# Mutating a nanobody against a clostridial sigma factor domain protein

The target is an RNA polymerase sigma factor 70 region 4 type 2 domain-containing protein from Clostridia.

Target sequence, possibly a single domain: MKSGLNIDNEIIFFAYKFAYRLCGNRKAAEKLVEFSIEGHYKHCQDNSLLLLKGIWQEFVKYYGFIEFQEGAEVQKILLSLPVQLRCGVILKDIFKYDYEQIAQVLSITPQEVQKIVAQGRRRVVASRKMLTEETIKG

Starting nanobody, numbered sequentially along the chain: QVQLVEYGGGSVQAGGYLRLSCVASGSISSILASGWYRQAPGKERELVASITDDDRTNYADSVKGRFTISRDNAKNTVYLQMNSLKPEDTAVYYCAALLRRDVGSKYWGQGTQVTVSS

This is the structural model for those sequences.
């Protein structure tokens, strides 16, 4: 069915939520999901980690040169991270995956994931402290 | 690992055209995407165009319809065809690449000057 682009609404919403956190832009996230479904969906229907891996690979390939700067303060903090740190923090702290699952998505070792997440968290904490200090001053 | 060298810069009158080349050497099979950036004096470097290893393209709004990015795998070269040049296109143009093994890092060429006179 054509409206069956929503056949697996839960999968589409899941893909969109991840894509949105990477991009911070609705149209870019929708396009990223479109690219990923065309290339990966048939192979990833029963495995959400393979779907996320596909979305991540398309993001790096298609949007790796593009700087996004939109969204609320939390999304802006995410966008300030180098893309690999951003993806790691999103998967760990928003999607609640463990290091082995994230390693499959990023195609790196679980030990490398641990370092990436730690580094990303430190940058998020530093950015939140700056925002808090500006609010107190202002 | 990957070395990028830009060619084809120069001076041209408004309304003219130039074709830039970016020749890649080294571990070129690991390139996922290539891009062209430009930086005018006193301005931030901005993305002009990009192309993926499966030929999907992206363009800055300011150059759509005038610039075309393409690649030739046999020559390990990415091109930027710049038509209908305007003085606002004056900048140093940089080639950039994204590699499979070093996700999140951009590799840069040395840049080539493009000057468009009125």
């Amino acid at each position: 069915m054509k409206s069956g682009l929503n056949i697996d609404n839960e999968i589409i919403f899941f893909a969109y939520k991840f894509a949105y956190r990477l991009c911070g832009n609705r149209k870019a996230a929708e396009k990223l999901v479109e690219f990923s479904i065309e290339g990966h969906y048939k192979h990833c229907q029963d495995n959400s980690l393979l779907l996320l891996k596909g979305i991540w690979q398309e993001f790096v390939k298609y949007y790796g040169f593009i700087e996004f700067q939109e969204g609320a303060e939390v999304q802006k903090i995410l966008l300030s991270l180098p893309v690999q740190l951003r993806c790691g923090v999103i998967l760990k702290d928003i999607f609640k995956y463990d290091y082995e699952q994230i390693a499959q998505v990023l195609s790196i070792t679980p030990q490398e994931v641990q370092k990436i997440v730690a580094q990303g968290r430190r940058r998020v904490v530093a950015s939140r402290k700056m925002l808090t200090e500006e609010t107190i001053k202002g | 690992q990957v070395q990028l060298v830009e060619y084809g810069g120069g001076s041209v009158q408004a309304g003219g055209y130039l074709r830039l080349s970016c020749v890649a050497s080294g571990s070129i099979s690991s390139i996922l995407a290539s891009g062209w950036y430009r930086q005018a004096p006193g301005k931030e470097r901005e993305l002009v165009a990009s192309i993926t290893d499966d030929d999907r393209t992206n363009y800055a709004d300011s150059v759509k319809g005038r610039f075309t990015i393409s690649r030739d795998n046999a020559k390990n070269t990415v091109y930027l065809q710049m038509n209908s040049l305007k003085p606002e296109d004056t900048a140093v143009y940089y080639c950039a690449a994204l590699l499979r093994r070093d996700v999140g890092s951009k590799y840069w060429g040395q840049g080539t000057q493009v000057t468009v006179s009125s």

All structures and changes in binding described here come from computation, not experiment.

## Round 1

The nanobody receives threonine in place of Ile28, asparagine in place of Leu98 and isoleucine in place of Val103. Predicted affinity is lower, so the starting design remains the template, the design on which mutations are made.

In the template's CDR3 loop, Leu98 rests against target Gly64 and Phe65, and Val103 against target Trp56 and Val60. Ile28 has no lasting contact. The variant cannot be placed reliably, but a polar amide is plausibly a poor substitute for leucine beside an aromatic ring.

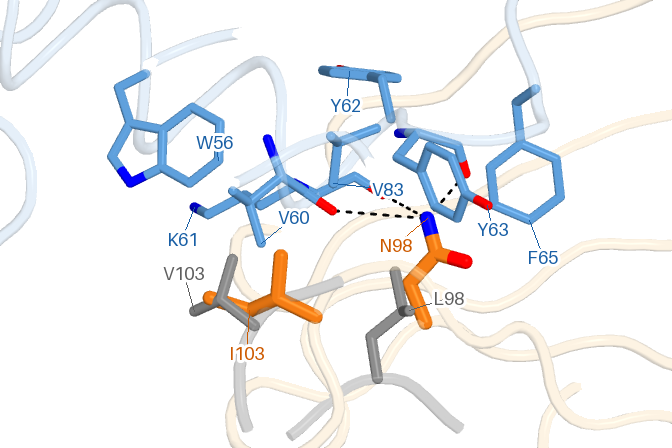
Asparagine in place of Leu98 and isoleucine in place of Val103, with old side chains gray, new ones orange and target residues, including Trp56, Val60 and Phe65, blue. These views use one predicted model apiece and draw its polar contacts as dashes; the text follows the consensus of the predictions, so the two can differ.

## Round 2

Tyrosine in place of Leu32, valine in place of Thr52 and tyrosine in place of Arg56 bring a large predicted loss.

The template's Thr52 lies against target Lys61 and Tyr62. Its Arg56, though near the like charge of Lys61, forms a salt bridge with target Glu58 and leans on target Phe35 and Tyr62. Tyrosine cannot supply that bridge, which may matter, although the variant has no dependable model and the mutations cannot be separated.

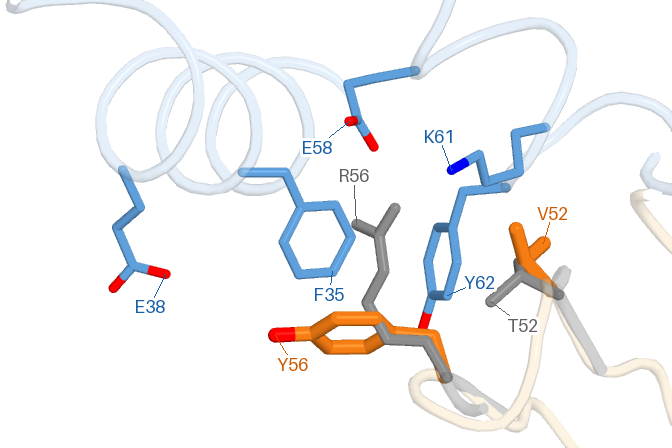
Tyrosine in place of Arg56 and valine in place of Thr52, overlaid on the template's pose, with target Phe35, Glu58, Lys61 and Tyr62.

## Round 3

Phenylalanine goes in place of Leu32, in CDR1, and predicted affinity is lower.

The leucine only grazes target Val60 and Lys61. A larger side chain might reach further, but the variant's binding position is uncertain. Perhaps a rigid ring fits this spot poorly.

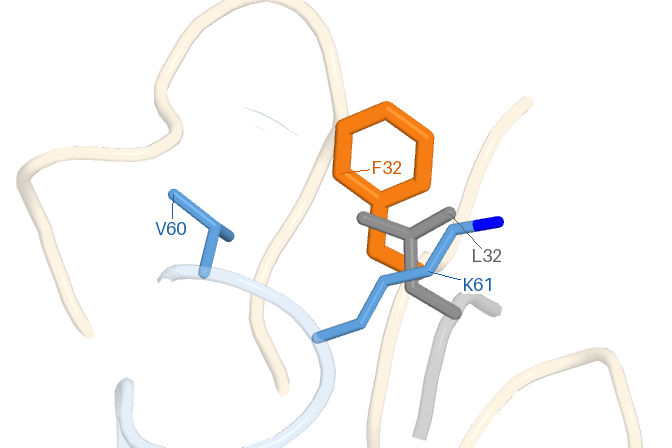
Phenylalanine in place of Leu32, with target Val60 and Lys61.

## Round 4

Isoleucine in place of Leu32 gives a large predicted gain, and this variant becomes the template.

Ile32 settles against target Lys61, which leucine only brushes. Elsewhere, binder Asn58 gains hydrogen bonds to the backbone and side chain of target Tyr62. Isoleucine is the same size as leucine but branches nearer the backbone, so the benefit probably comes from shape, perhaps a better fit along the lysine's hydrocarbon stem.

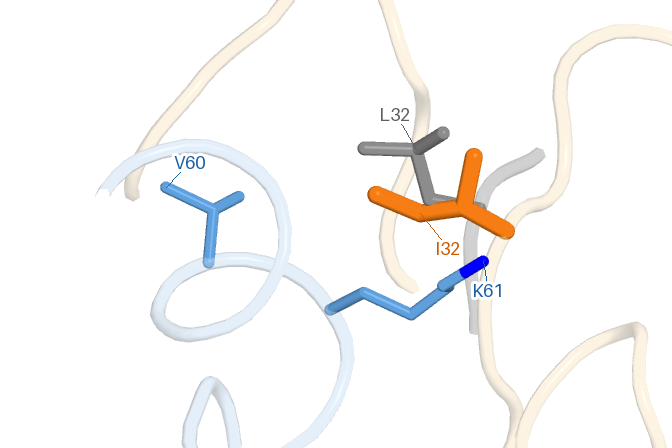
Isoleucine in place of Leu32, with target Val60 and Lys61.

## Round 5

This round puts lysine in place of Ile32, aspartate in place of Ser34 and leucine in place of Ala97. Predicted affinity is much lower.

No trustworthy complex emerges. Lys32 would bring a positive charge to where isoleucine meets target Lys61, so repulsion is one possible cause. The template's Ser34 and Ala97 only skim target Phe65, but added charge or bulk there could disturb the nanobody itself.

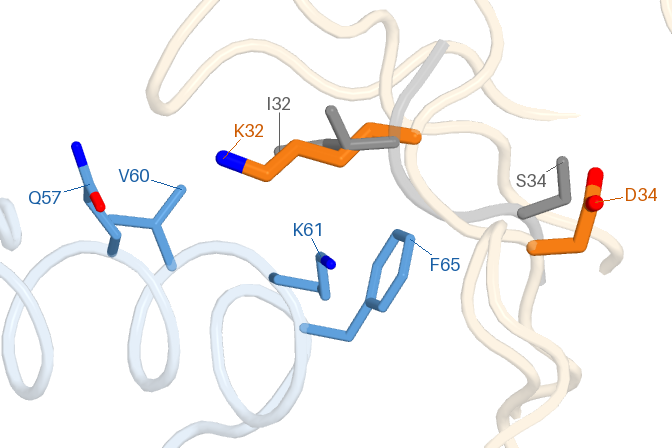
Lysine in place of Ile32 and aspartate in place of Ser34, with target Val60, Lys61 and Phe65.

## Round 6

With valine in place of Ala33, leucine in place of Ala97 and glutamine in place of Leu98, the predicted loss is large.

Both alanines sit at the fringe of target Phe65, whereas Leu98 lies against it and neighbouring Gly64. The variant's placement is unresolved, but as in round 1, a polar side chain at binder position 98 is a reasonable suspect.

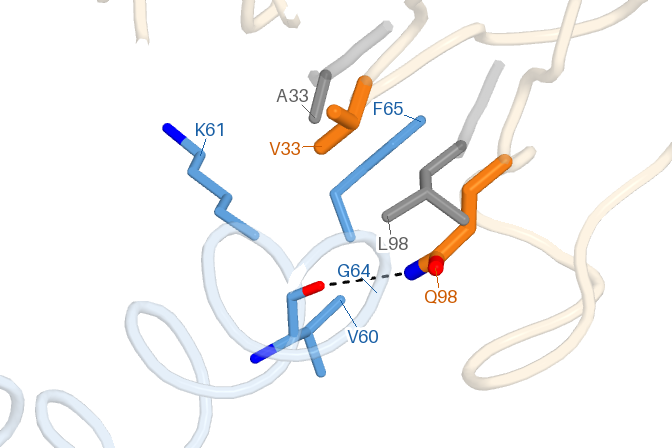
Glutamine in place of Leu98 and valine in place of Ala33, with target Lys61, Gly64 and Phe65.

## Round 7

The mutations are threonine in place of Ser34, asparagine in place of Leu98 and serine in place of Arg101. Predicted affinity is far lower.

In the template, Arg101 has no persistent partner and Ser34 hardly reaches the target. Losing leucine's nonpolar contact with target Phe65 is therefore the simplest explanation, though there is no reliable structure to check it against.

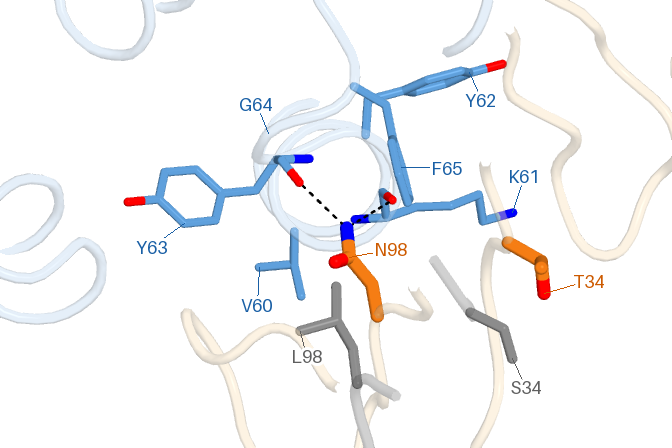
Asparagine in place of Leu98 and threonine in place of Ser34, with target Val60 through Phe65.

## Round 8

Serine in place of Ala33, threonine in place of Ser34 and lysine in place of Ser105 yield a predicted gain. All three enter the template.

Where alanine makes only glancing contact, Ser33 hydrogen-bonds to the backbone of target Lys61 and meets target Phe65. Binder Ile32 also extends its contact to target Val60. Thr34 stays marginal and Lys105 finds no steady partner, so the small hydroxyl side chain at 33 is the likeliest contributor, although it is not tested alone.

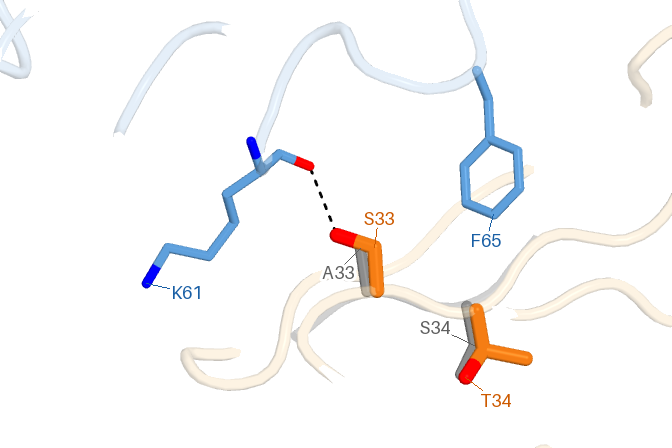
Serine in place of Ala33 and threonine in place of Ser34, with target Lys61 and Phe65.

## Round 9

Next come asparagine in place of Asp53, asparagine in place of Val103 and glutamate in place of Lys106. The result is a large predicted loss.

At binder position 53, a salt bridge to target Lys61 becomes a hydrogen bond. Asn103 gives up valine's hydrophobic contact with target Trp56 and Val60, bonding instead to the backbone of target Leu106. Binder Glu106 keeps little of lysine's contact with target Phe65, and binder Asn58 loses its packing and backbone bond with target Tyr62. Any of these could contribute.

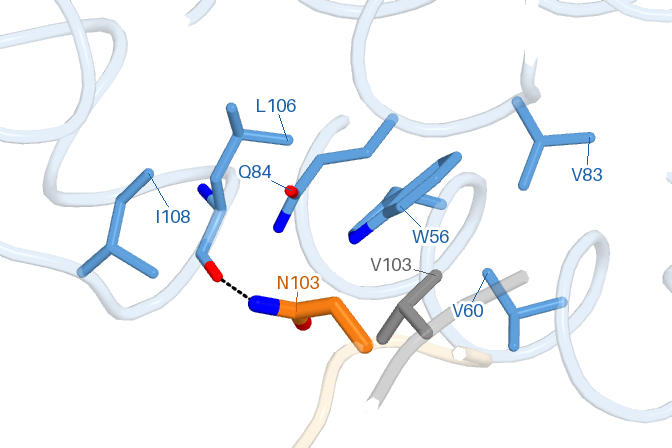
Asparagine in place of Val103, with target Trp56, Val60 and Leu106.

## Round 10

The nanobody takes proline in place of Ser33, glutamate in place of Thr34 and arginine in place of Ala96. Predicted affinity is much lower.

The variant cannot be positioned with confidence, so the reasons are inferred. Proline cannot donate serine's hydrogen bond to target Lys61, and arginine puts a long, charged side chain where a methyl group meets target Phe65.

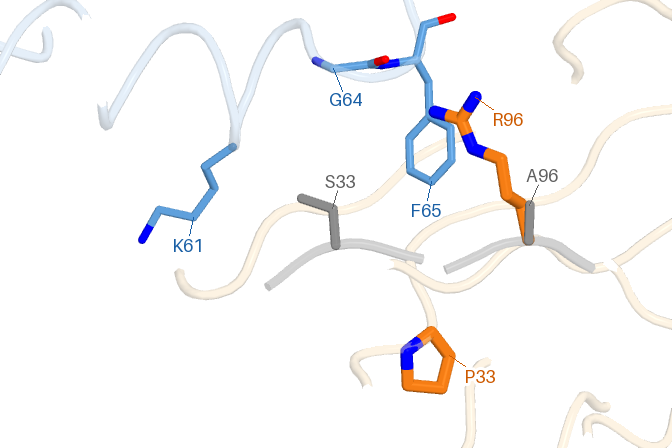
Proline in place of Ser33 and arginine in place of Ala96, overlaid on the template's pose, with target Lys61, Gly64 and Phe65.

## Round 11

Threonine in place of Ser33, on its own, produces a predicted loss.

Both residues bond to the backbone of target Lys61 and touch target Phe65, so the contacts do not explain the difference. The extra methyl group may be awkward to accommodate.

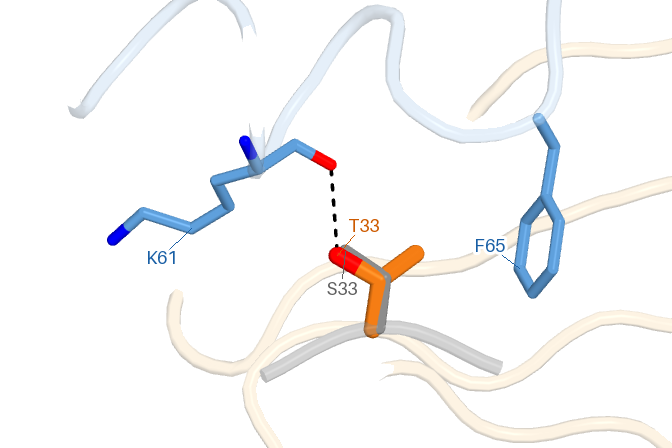
Threonine in place of Ser33, with target Lys61 and Phe65.

## Round 12

This variant has alanine in place of Gly35, methionine in place of Leu98 and proline in place of Val103. Its predicted affinity is higher, and it becomes the template.

Ala35 presses on target Phe65, which glycine scarcely reaches, while binder Ser50 and Ala96 ease away from that ring. Flexible, nonpolar Met98 retains target Gly64 and Phe65 and adds Val60. Pro103 keeps valine's contacts with target Trp56 and Val60 and may stiffen CDR3. The credit belongs to the set.

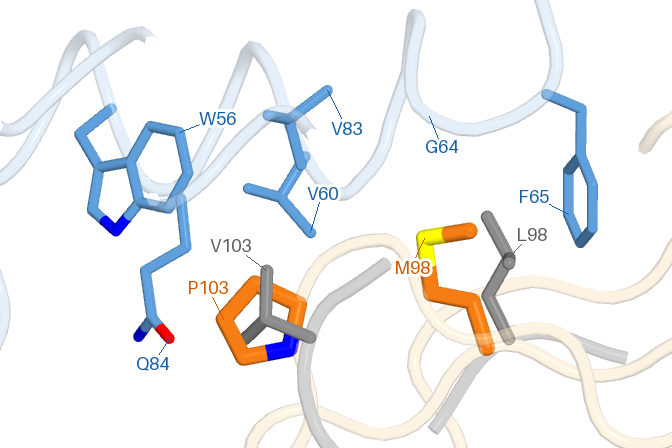
Proline in place of Val103 and methionine in place of Leu98, with target Trp56, Val60, Gly64 and Phe65.

## Round 13

Combining leucine in place of Ile32, threonine in place of Ser33 and valine in place of Ala96 leads to a large predicted loss.

Leu32 holds on to target Lys61 but loses Val60. Thr33 keeps the backbone hydrogen bond, and both it and Val96 gain contact with target Phe65. Added contact need not mean better fit: these branched side chains may crowd the ring, and rounds 4 and 11 already favor isoleucine at 32 and serine at 33.

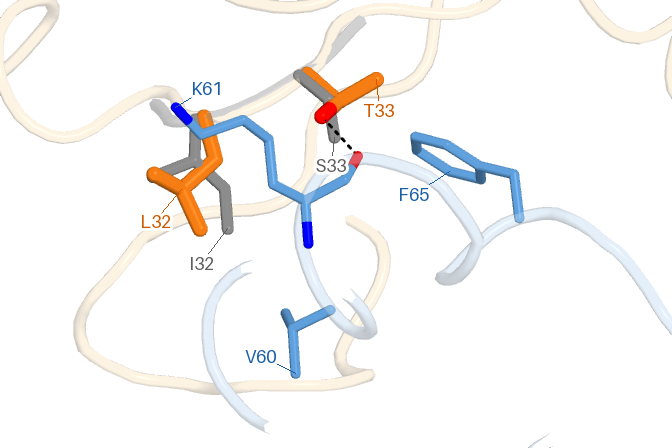
Threonine in place of Ser33 and leucine in place of Ile32, with target Val60, Lys61 and Phe65.

## Round 14

With isoleucine in place of Pro103, predicted affinity is lower.

Isoleucine preserves the contacts with target Trp56 and Val60 and also reaches Gln84, but binder Ser33 loses its bond to the backbone of target Lys61. A bulkier, less constrained residue in CDR3 may shift the nanobody enough to disturb CDR1.

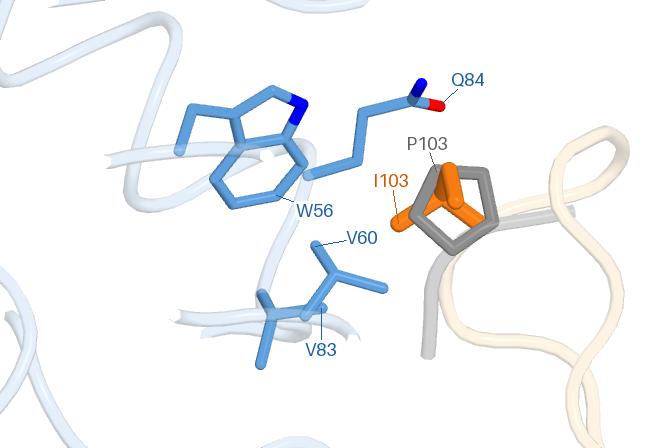
Isoleucine in place of Pro103, with target Trp56, Val60, Val83 and Gln84.

## Round 15

The only mutation is leucine in place of Ile32, and it brings a predicted loss.

Isoleucine sits against target Val60 and Lys61, whereas leucine merely brushes Val60. Binder Asp54 gains a salt bridge to target Lys61, apparently without making up for the lost packing. This agrees with round 4, now in a different template.

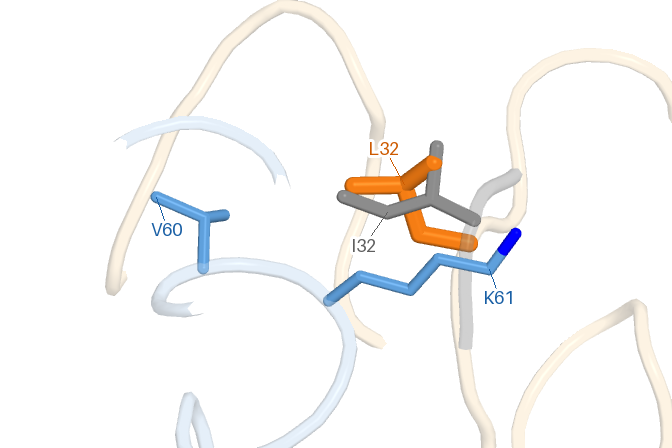
Leucine in place of Ile32, with target Val60 and Lys61.

## Round 16

Leucine goes in place of Ile32, serine in place of Thr34 and glycine in place of Ala35. Predicted affinity is far lower.

Leu32 loses target Val60, Gly35 offers target Phe65 little surface, and binder Pro103 parts from target Trp56. Binder Ser50 and Ala96 regain Phe65, seemingly to little effect. The loss exceeds that from leucine alone, suggesting that Thr34, Ala35 or both help; the contacts point to Ala35.

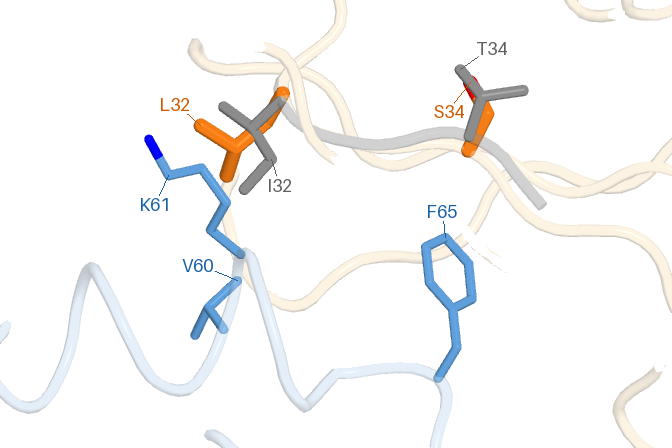
Leucine in place of Ile32 and serine in place of Thr34, with target Val60, Lys61 and Phe65.

## The final design

The best design is the template from round 12, carrying Ile32, Ser33, Thr34, Ala35, Met98, Pro103 and Lys105. Its predicted affinity is far higher than that of the starting nanobody, and its interface is modelled with confidence.

Final sequence: QVQLVEYGGGSVQAGGYLRLSCVASGSISSIISTAWYRQAPGKERELVASITDDDRTNYADSVKGRFTISRDNAKNTVYLQMNSLKPEDTAVYYCAAMLRRDPGKKYWGQGTQVTVSS

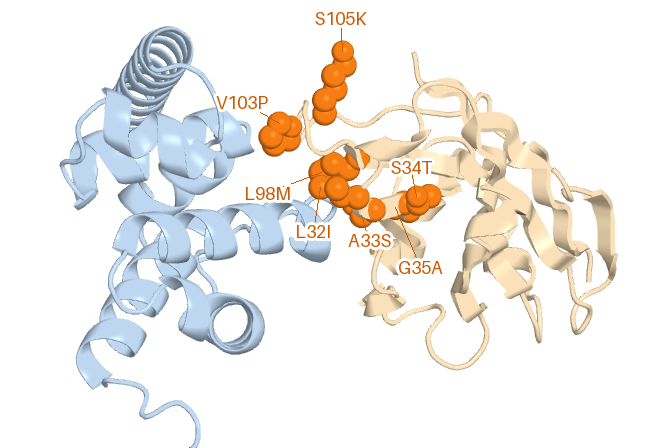
The final complex, with the target pale blue, the nanobody pale orange and side chains that differ from the start as orange spheres.

## What this target wants from a binder

The predictions favor close, largely nonpolar cover for target Trp56, Val60 and Phe65. Binder Ala35, Tyr37, Leu47, Met98 and Lys106 surround Phe65, while compact Pro103 covers Trp56 and Val60. Position 98 appears to need a hydrophobic chain such as methionine or leucine, although it is only ever changed alongside other positions.

Around target Lys61, the favored binder residues are isoleucine at 32 for packing, serine at 33 for a backbone hydrogen bond and aspartate at 53 for a salt bridge. In CDR2, Thr52, Arg56 and Asn58 hold target Tyr62, and Arg56 also pairs with target Glu58.

Single mutations argue against leucine or phenylalanine at 32, threonine at 33 and isoleucine at 103. Combined mutations argue, less directly, against polar amides at 98 or 103, charges at 32, 34 or 96, and removing the salt bridges from 53 and 56. Overall, the predictions favor small refinements of shape that preserve the polar contacts with target Lys61 and Tyr62.